# Substitutions in a minibinder against NHP2-like protein 1

Target, NHP2-like protein 1: MTEADVNLKAYPLADAHLTKKLLDLVQQSCNYKQLRKGANEATKTLNRGISEFIVMAADAEPLEIILHLPLLCEDKNVPYVFVRSKQALGRACGVSRPVIACSVTIKEGSQLKQQIQSIQQSIERLLV

Starting binder: GPEDDYDFEAIARYLAREVRRLRREGRDREAAELIARYKRAMERFKEEHRELFFRLLERFLAQ

Computed backbone of the complex, before any changes:
């Protein structure tokens, strides 16, 4: 997907540098059992108040099926961001299928706390 | 897909919220186009899911 092909509703969109950091952290979150995969699971974590941040894929087809997530995140004051590729997000989630949304979840005593906080700050700078 | 079960009630609720906002702002054309976009998007789903979605949307818009 090129810049010209990205749906404008996929806001905010991570650049290449932030995308690499996001996907690395998603992979680690999966390894530490702090990851929920899928749009329905992401919705559940937001409603339950257990989400640290949400990652979505800008090439979801149709994109409309995940556009409630930005609004829910704003209601719950949870950082959210799009990456360009559902295939890349799927790989980061450790599955062989595309993933259009996932949630990095809250875990007491998490070994990932500093990395999660750094990512949250990076996302917040995009959201203003 | 098995990784992407959908919450059609959540989607319908937030669509209704956005449509109401646009209508309150006098942006009826944009509200109609937004509904049309979701109608097209829902064509990819089974009939039972489309019926549920639009029934919920109608209910939430009436609130």
């Amino acid at each position: 997907m090129t810049e010209a092909d990205v749906n404008l509703k996929a806001y905010p969109l991570a650049d290449a540098h932030l995308t690499k950091k996001l996907l690395d952290l998603v992979q680690q979150s999966c390894n530490y059992k702090q990851l929920r995969k899928g749009a329905n699971e992401a919705t559940k974590t937001l409603n339950r108040g257990i989400s640290e941040f949400i990652v979505m894929a800008a090439d979801a087809e149709p994109l409309e099926i995940i556009l409630h997530l930005p609004l829910l995140c704003e209601d719950k004051n949870v950082p959210y961001v799009f990456v360009r590729s559902k295939q890349a997000l799927g790989r980061a989630c450790g599955v062989s299928r595309p993933v259009i949304a996932c949630s990095v979840t809250i875990k007491e005593g998490s070994q990932l706390k500093q990395q999660i906080q750094s990512i949250q700050q990076s996302i917040e700078r995009l959201l203003v | 897909g098995p990784e992407d079960d959908y919450d059609f009630e959540a989607i319908a609720r937030y669509l209704a919220r956005e449509v109401r906002r646009l209508r309150r702002e006098g942006r009826d054309r944009e509200a109609a186009e937004l509904i049309a976009r979701y109608k097209r998007a829902m064509e990819r789903f089974k009939e039972e899911h489309r019926e549920l979605f639009f029934r919920l949307l109608e209910r939430f818009l009436a609130q």

All structures and binding outcomes here are predictions from modelled complexes, not measurements.

## p.Tyr6Glu/p.Asp7Leu/p.His49Tyr

In the binder's first helix, Tyr6 lay against target Ile65 and Ile100, and Asp7 grazed target Asn40 and Thr43. His49, in its third helix, made no lasting contact. The mutant far outperformed the starting design in silico and became the parent sequence.

The binder shifted, letting Glu6 touch target Lys44, hydrogen-bond to Asn47 and form a salt bridge with Arg48. Leu7 covered target Ala39, Asn40 and Ile65, with a backbone hydrogen bond to Asn40. Binder Phe8, Ala10 and Tyr14 gained contacts with target Ile65, His68 and Leu67, respectively. Charge pairing beside a sheltered leucine probably helped, although no substitution was isolated.

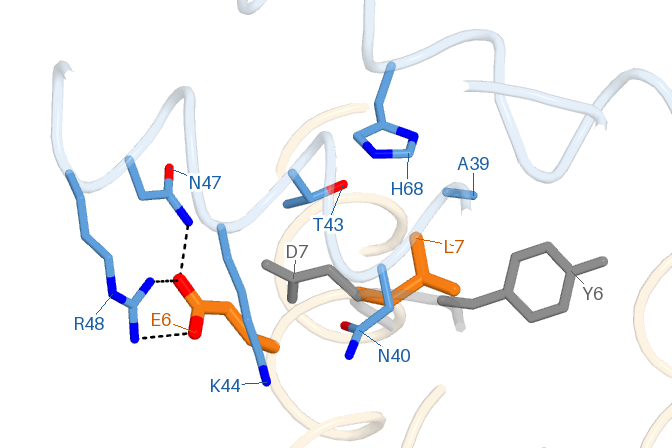
p.Tyr6Glu/p.Asp7Leu near target Asn40, Lys44 and Arg48, with the old binder superposed on the new pose (old side chains gray, new orange, target blue). Only one of the repeated predictions is pictured each time, with dashes for its possible hydrogen bonds; only those that persist from model to model count as bonds in the text.

## p.Asp4Glu/p.Leu7Pro/p.Arg44Glu

Binder Asp4 brushed target Asn40, Leu7 covered the neighboring patch, and second-helix Arg44 engaged target Glu61 and Pro62. The combination was predicted to be strongly deleterious. No reliable pose emerged, perhaps because proline strains helices and cannot donate a backbone hydrogen bond.

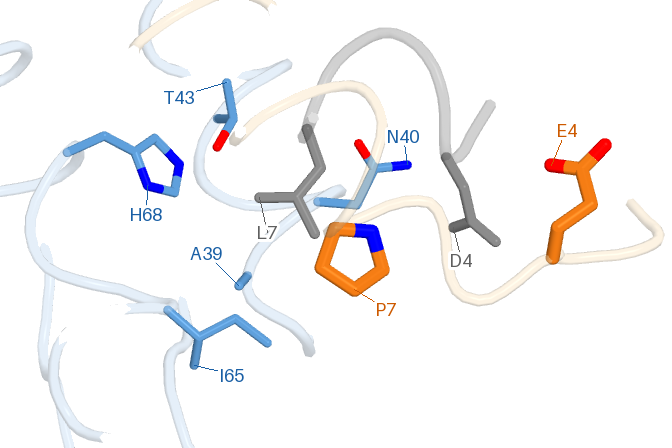
p.Leu7Pro/p.Asp4Glu near target Ala39, Asn40 and Ile65.

## p.Arg17His/p.Tyr38Phe

The binder's first-helix Arg17 formed a salt bridge with target Asp75, and second-helix Tyr38 rested on target Glu64. This mutant was expected to be a weaker binder. His17 touched target Leu71 instead, while Phe38 kept its partner. Losing the salt bridge may have mattered, as may the loss of binder Phe8's contact with target Ile65 and Phe45's with target Pro62.

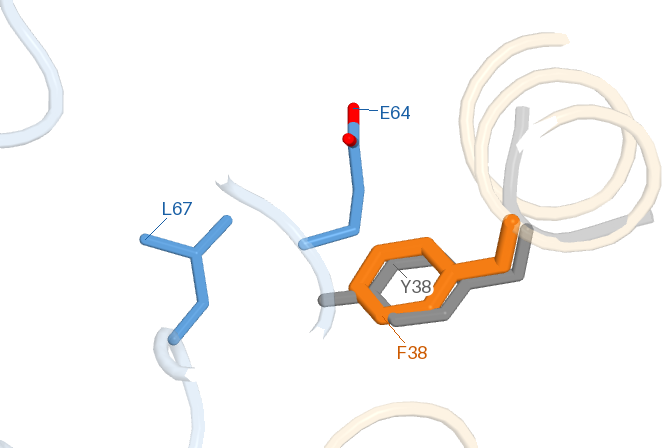
p.Tyr38Phe beside target Glu64 and Leu67.

## p.Glu3Asp/p.Arg44Lys/p.Phe45Val

Glu3, in the binder's N-terminal loop, made a backbone hydrogen bond to target Asn40. Arg44 met target Glu61 and Pro62, and Phe45, in the following loop, met target Pro62 and Ile65. The predicted effect was neutral, so the parent sequence stayed. Asp3 added a salt bridge to target Lys44, possibly offsetting losses: binder Lys44 kept only target Pro62, and Val45 disengaged.

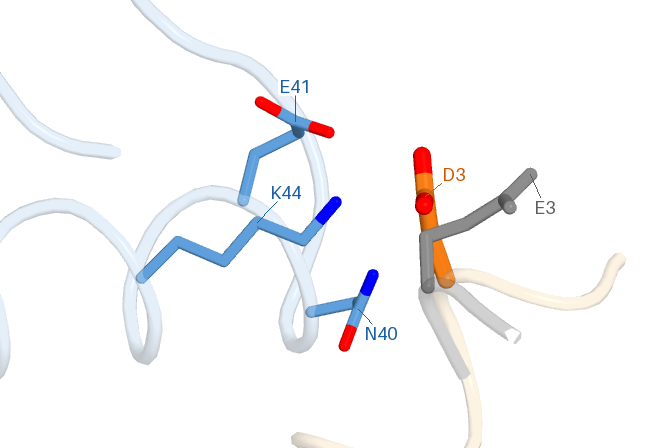
p.Glu3Asp with target Asn40, Glu41 and Lys44.

## p.Pro2Gly/p.Phe45Val

Of these binder loop residues, Pro2 had no stable partner, whereas Phe45 leaned on target Pro62 and Ile65. The pair was predicted to be beneficial and was carried forward. Gly2 remained free and Val45 only skimmed target Ile65, while binder Asp4 settled against target Asn40. These contacts do not readily explain the gain.

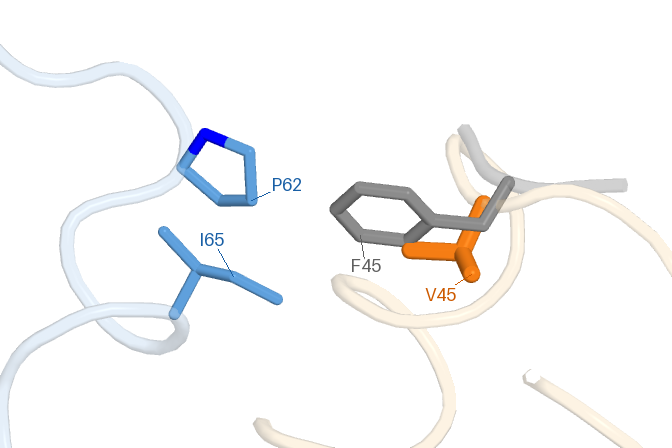
p.Phe45Val beside target Pro62 and Ile65.

## p.Glu3Pro/p.Glu18Thr/p.Val45Asn

Binder Glu3 held its backbone bond to target Asn40, while first-helix Glu18 and loop Val45 grazed target Leu71 and Ile65, respectively. The mutant underperformed badly in silico and could not be placed reliably. Proline may have disrupted the loop geometry behind that bond.

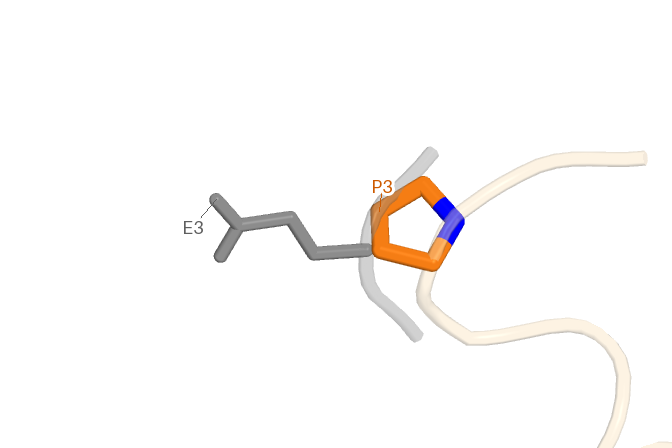
p.Glu3Pro, with no target residue near enough to draw.

## p.Asp4Glu/p.Phe54Tyr

Binder Asp4 touched target Asn40, and third-helix Phe54 had no persistent contact. Affinity was expected to stay about the same, and neither substitution was kept. Glu4 preserved the contact and Tyr54 made none, consistent with conservative changes.

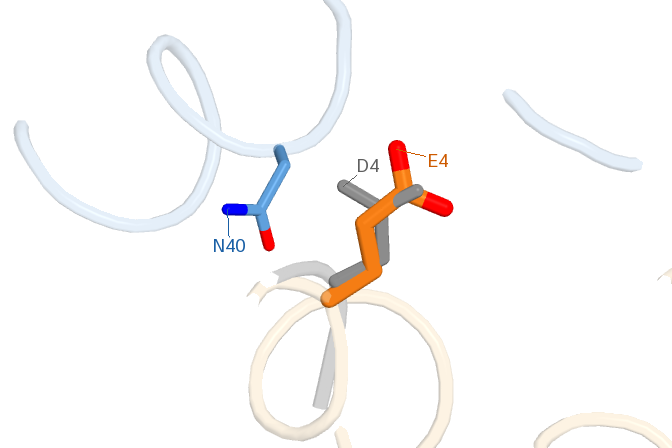
p.Asp4Glu next to target Asn40.

## p.Asp4Leu/p.Tyr14Asn/p.Arg17Trp

Binder Asp4 met target Asn40, Tyr14 lay across target His68 and Leu71, and Arg17 paired with target Asp75. These substitutions were expected to reduce affinity sharply. The pose was uncertain, plausibly because the first helix lost both an aromatic surface and a salt bridge.

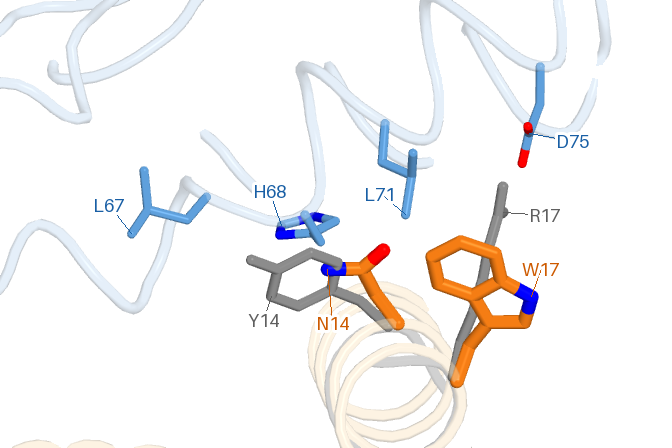
p.Tyr14Asn/p.Arg17Trp overlaid on the parent pose, near target His68, Leu71 and Asp75.

## p.Glu3Tyr/p.Phe8Gln

Binder Glu3 supplied a backbone bond to target Asn40, and Phe8 covered target Ile65. The modelled interface deteriorated greatly. Neither replacement held a contact. Polar glutamine is probably a poor partner for isoleucine, though the lost loop bond may also have counted.

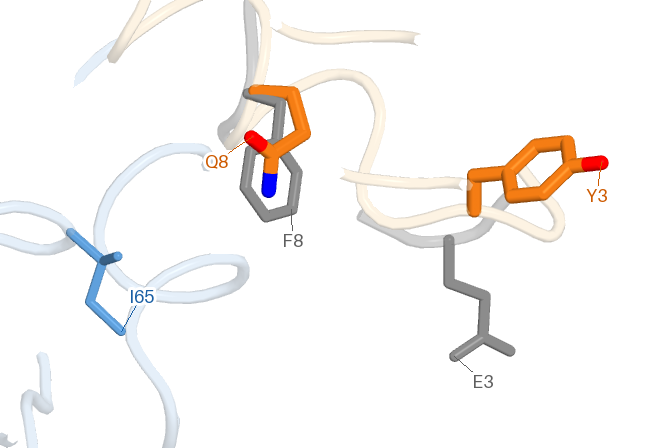
p.Glu3Tyr/p.Phe8Gln with target Ile65.

## p.Ala10Gln/p.Tyr14Trp/p.Tyr38Lys

Binder Ala10 and Tyr14 shared target His68, Tyr14 also reached target Leu71, and Tyr38 met target Glu64. A much weaker binder was predicted, with no dependable pose. Larger side chains may have crowded the target histidine.

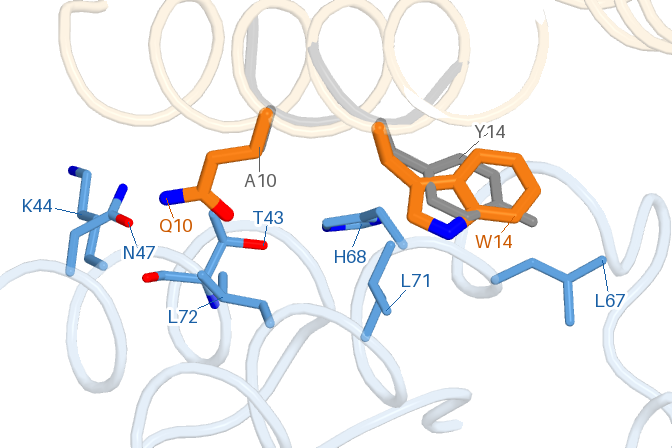
p.Tyr14Trp/p.Ala10Gln overlaid on the parent pose, near target His68 and Leu71.

## p.Glu6Gln/p.Leu7Ser/p.Tyr38His

Binder Glu6 engaged target Lys44, Asn47 and Arg48, Leu7 covered target Ala39 and Asn40, and Tyr38 adjoined target Glu64. In silico, the mutant greatly underperformed the parent sequence. Its placement was unresolved, possibly reflecting removal of both the glutamate's charge and the leucine's nonpolar bulk.

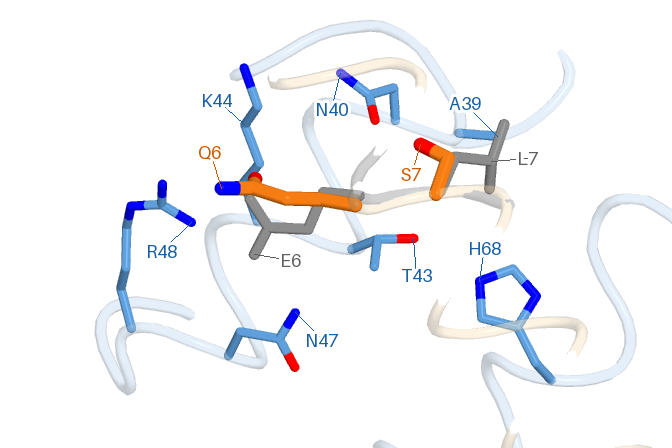
p.Leu7Ser/p.Glu6Gln overlaid on the parent pose, near target Ala39, Asn40 and Arg48.

## p.Asp4Glu/p.Glu6Tyr/p.Leu7Asp

Binder Asp4 and Leu7 both touched target Asn40, while Glu6 paired with target Arg48. Predicted affinity fell steeply, and no convincing pose remained. Positions 6 and 7 had reverted to their starting residues, suggesting that this pair contributed to the earlier gain.

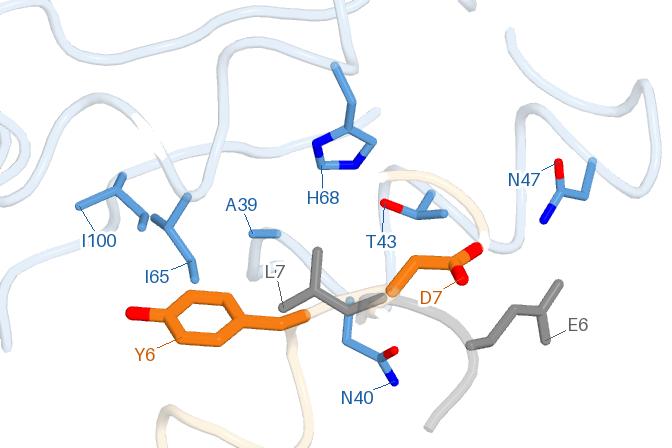
p.Glu6Tyr/p.Leu7Asp overlaid on the parent pose, near target Asn40, Ile65 and Ile100.

## p.Glu6Gly/p.Phe8Leu/p.Tyr38Glu

Binder Glu6 faced target Lys44, Asn47 and Arg48, Phe8 touched target Ile65, and Tyr38 touched target Glu64. The set was predicted to be highly deleterious, leaving the pose undetermined. Glycine may have loosened the helix while removing a salt bridge, and Glu38 could have repelled target Glu64.

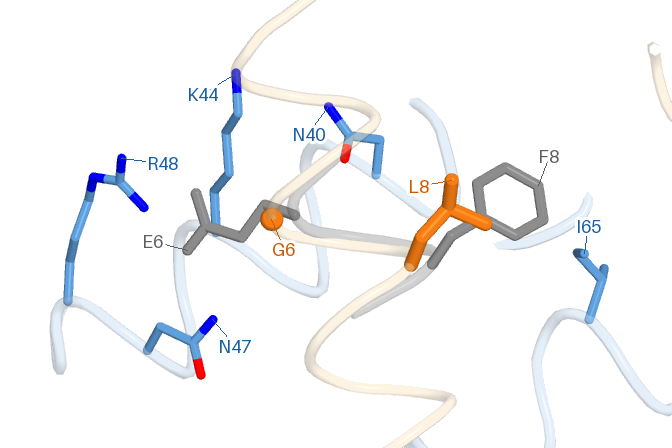
p.Glu6Gly/p.Phe8Leu overlaid on the parent pose, near target Lys44, Arg48 and Ile65.

## p.Ile11His/p.Arg37Gln/p.Arg44Phe

The binder's first-helix Ile11 nestled against target Ile65 and His68. On its second helix, Arg37 sat near the similarly charged target Lys9, and Arg44 paired with target Glu61 and touched Pro62. The mutant was expected to bind far more weakly and lacked a trustworthy pose. Burying a polar histidine and losing the salt bridge probably outweighed any relief of repulsion.

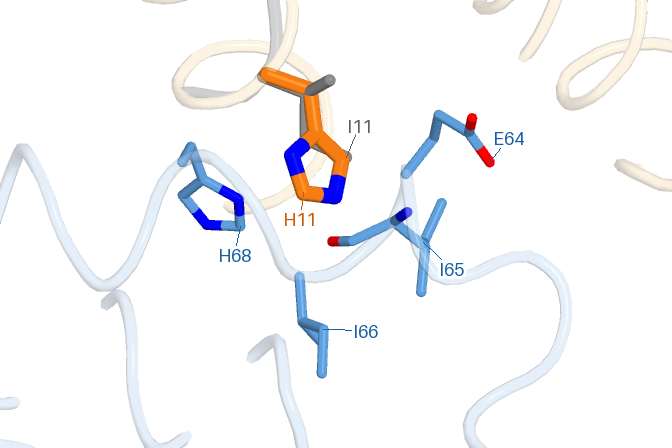
p.Ile11His overlaid on the parent pose, near target Ile65 and His68.

## p.Leu7Met/p.Ala41Leu/p.Arg44Phe

Binder Leu7 met target Ala39 and Asn40, second-helix Ala41 met target Pro62 and Glu64, and Arg44 paired with target Glu61. The modelled interface deteriorated markedly. Met7 added target His68 and Leu41 added target Ile65, but Phe44 disengaged, binder Phe8 left target Ile65, and Glu6 left target Lys44. The new contacts may have displaced more useful ones.

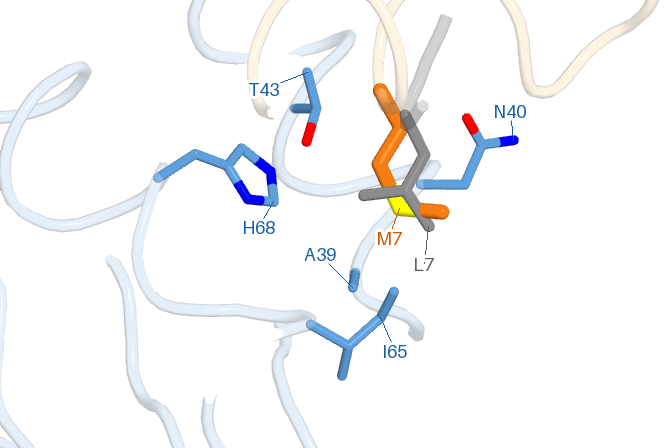
p.Leu7Met among target Ala39, Asn40 and His68.

## p.Asp4Thr/p.Ile11Met/p.Arg44Ile

Binder Asp4 contacted target Asn40, Ile11 contacted target Ile65 and His68, and Arg44 contacted target Glu61 and Pro62. A large reduction in affinity was predicted. Met11 retained both partners, and binder Glu3 gained a salt bridge to target Lys44. However, Thr4 only brushed its partner, Ile44 lacked the salt bridge, and Phe8 left target Ile65, losses that probably dominated.

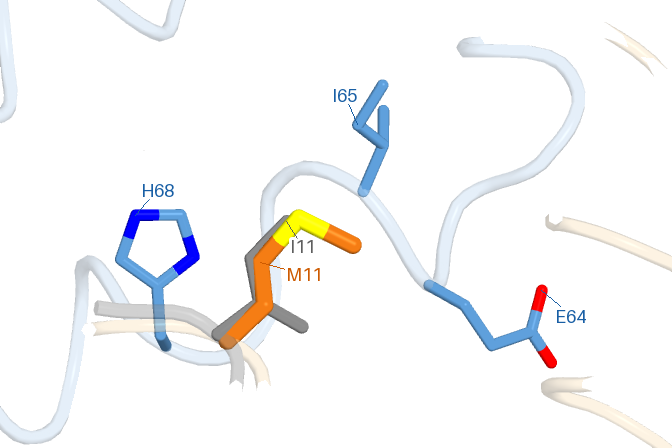
p.Ile11Met beside target Glu64, Ile65 and His68.

## p.Leu7Ser/p.Tyr14Phe/p.Ala41Leu

Binder Leu7 rested on target Ala39 and Asn40, Tyr14 on target His68 and Leu71, and Ala41 on target Pro62 and Glu64. This mutant underperformed severely in silico, without a credible pose. Serine may have left too little nonpolar surface, and Leu41 may have been too bulky.

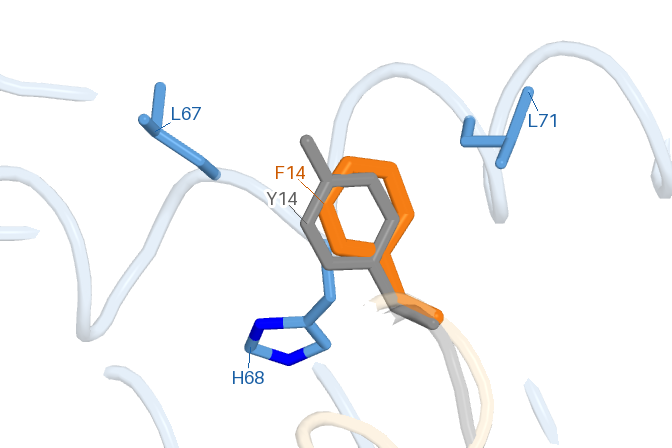
p.Tyr14Phe overlaid on the parent pose, near target Leu67, His68 and Leu71.

## p.Glu3Gly/p.Asp4Glu/p.Arg13Lys

Binder Glu3 and Asp4 both engaged target Asn40, while first-helix Arg13 had no regular partner. The substitutions were expected to enhance affinity, and the mutant became the parent sequence. Gly3 kept the backbone bond, Glu4 kept its contact and Lys13 remained free, so the contacts leave the gain unexplained.

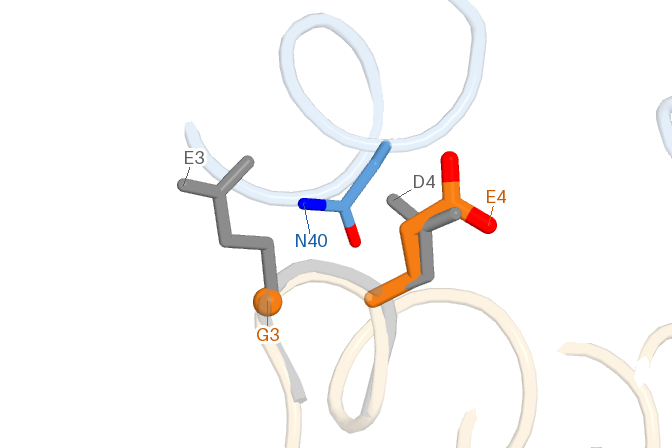
p.Glu3Gly/p.Asp4Glu beside target Asn40.

## p.Ala10Leu/p.Arg17Glu

Binder Ala10 sat against target His68, and Arg17 paired with target Asp75. Together, the substitutions were predicted to be very deleterious, and no pose could be assigned with confidence. Leucine probably crowded the histidine, while the charge reversal would have set two carboxylates face to face.

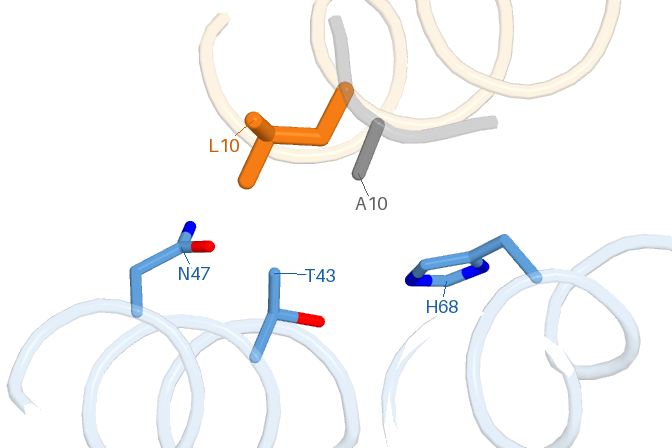
p.Ala10Leu near target Thr43, Asn47 and His68.

## The final design and what the predictions favor

The best design carried p.Pro2Gly/p.Glu3Gly/p.Asp4Glu/p.Tyr6Glu/p.Asp7Leu/p.Arg13Lys/p.Phe45Val/p.His49Tyr. It far outperformed the starting design in silico, with a confidently modelled interface.

Final binder: GGGEDELFEAIAKYLAREVRRLRREGRDREAAELIARYKRAMERVKEEYRELFFRLLERFLAQ

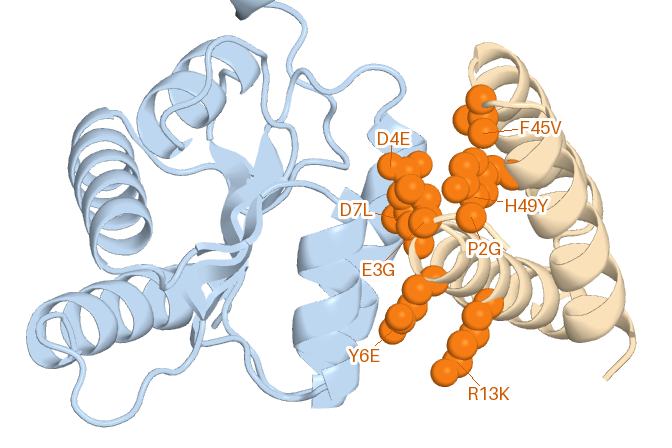
The final complex, with the target pale blue, the binder pale orange and substituted side chains as orange spheres.

The predictions favored an interface carried mainly by the binder's first helix. It offered glutamate at position 6 to target Lys44, Asn47 and Arg48, and hydrophobic Leu7, Phe8 and Ile11 to target Ile65. Further along, small Ala10 and aromatic Tyr14 met target His68, and positive Arg17 paired with target Asp75, which also hydrogen-bonded to that tyrosine. Support came from a backbone bond between binder position 3 and target Asn40, and from binder Tyr38, Ala41 and Arg44 over target Pro62 and Glu64.

The models disfavored mutants with proline at binder position 3 or 7, polar residues at 7, 8 or 11, extra bulk at 10 or 41, or loss of the charges at 6 and 17. Because substitutions always came in groups, each of these preferences remains an inference.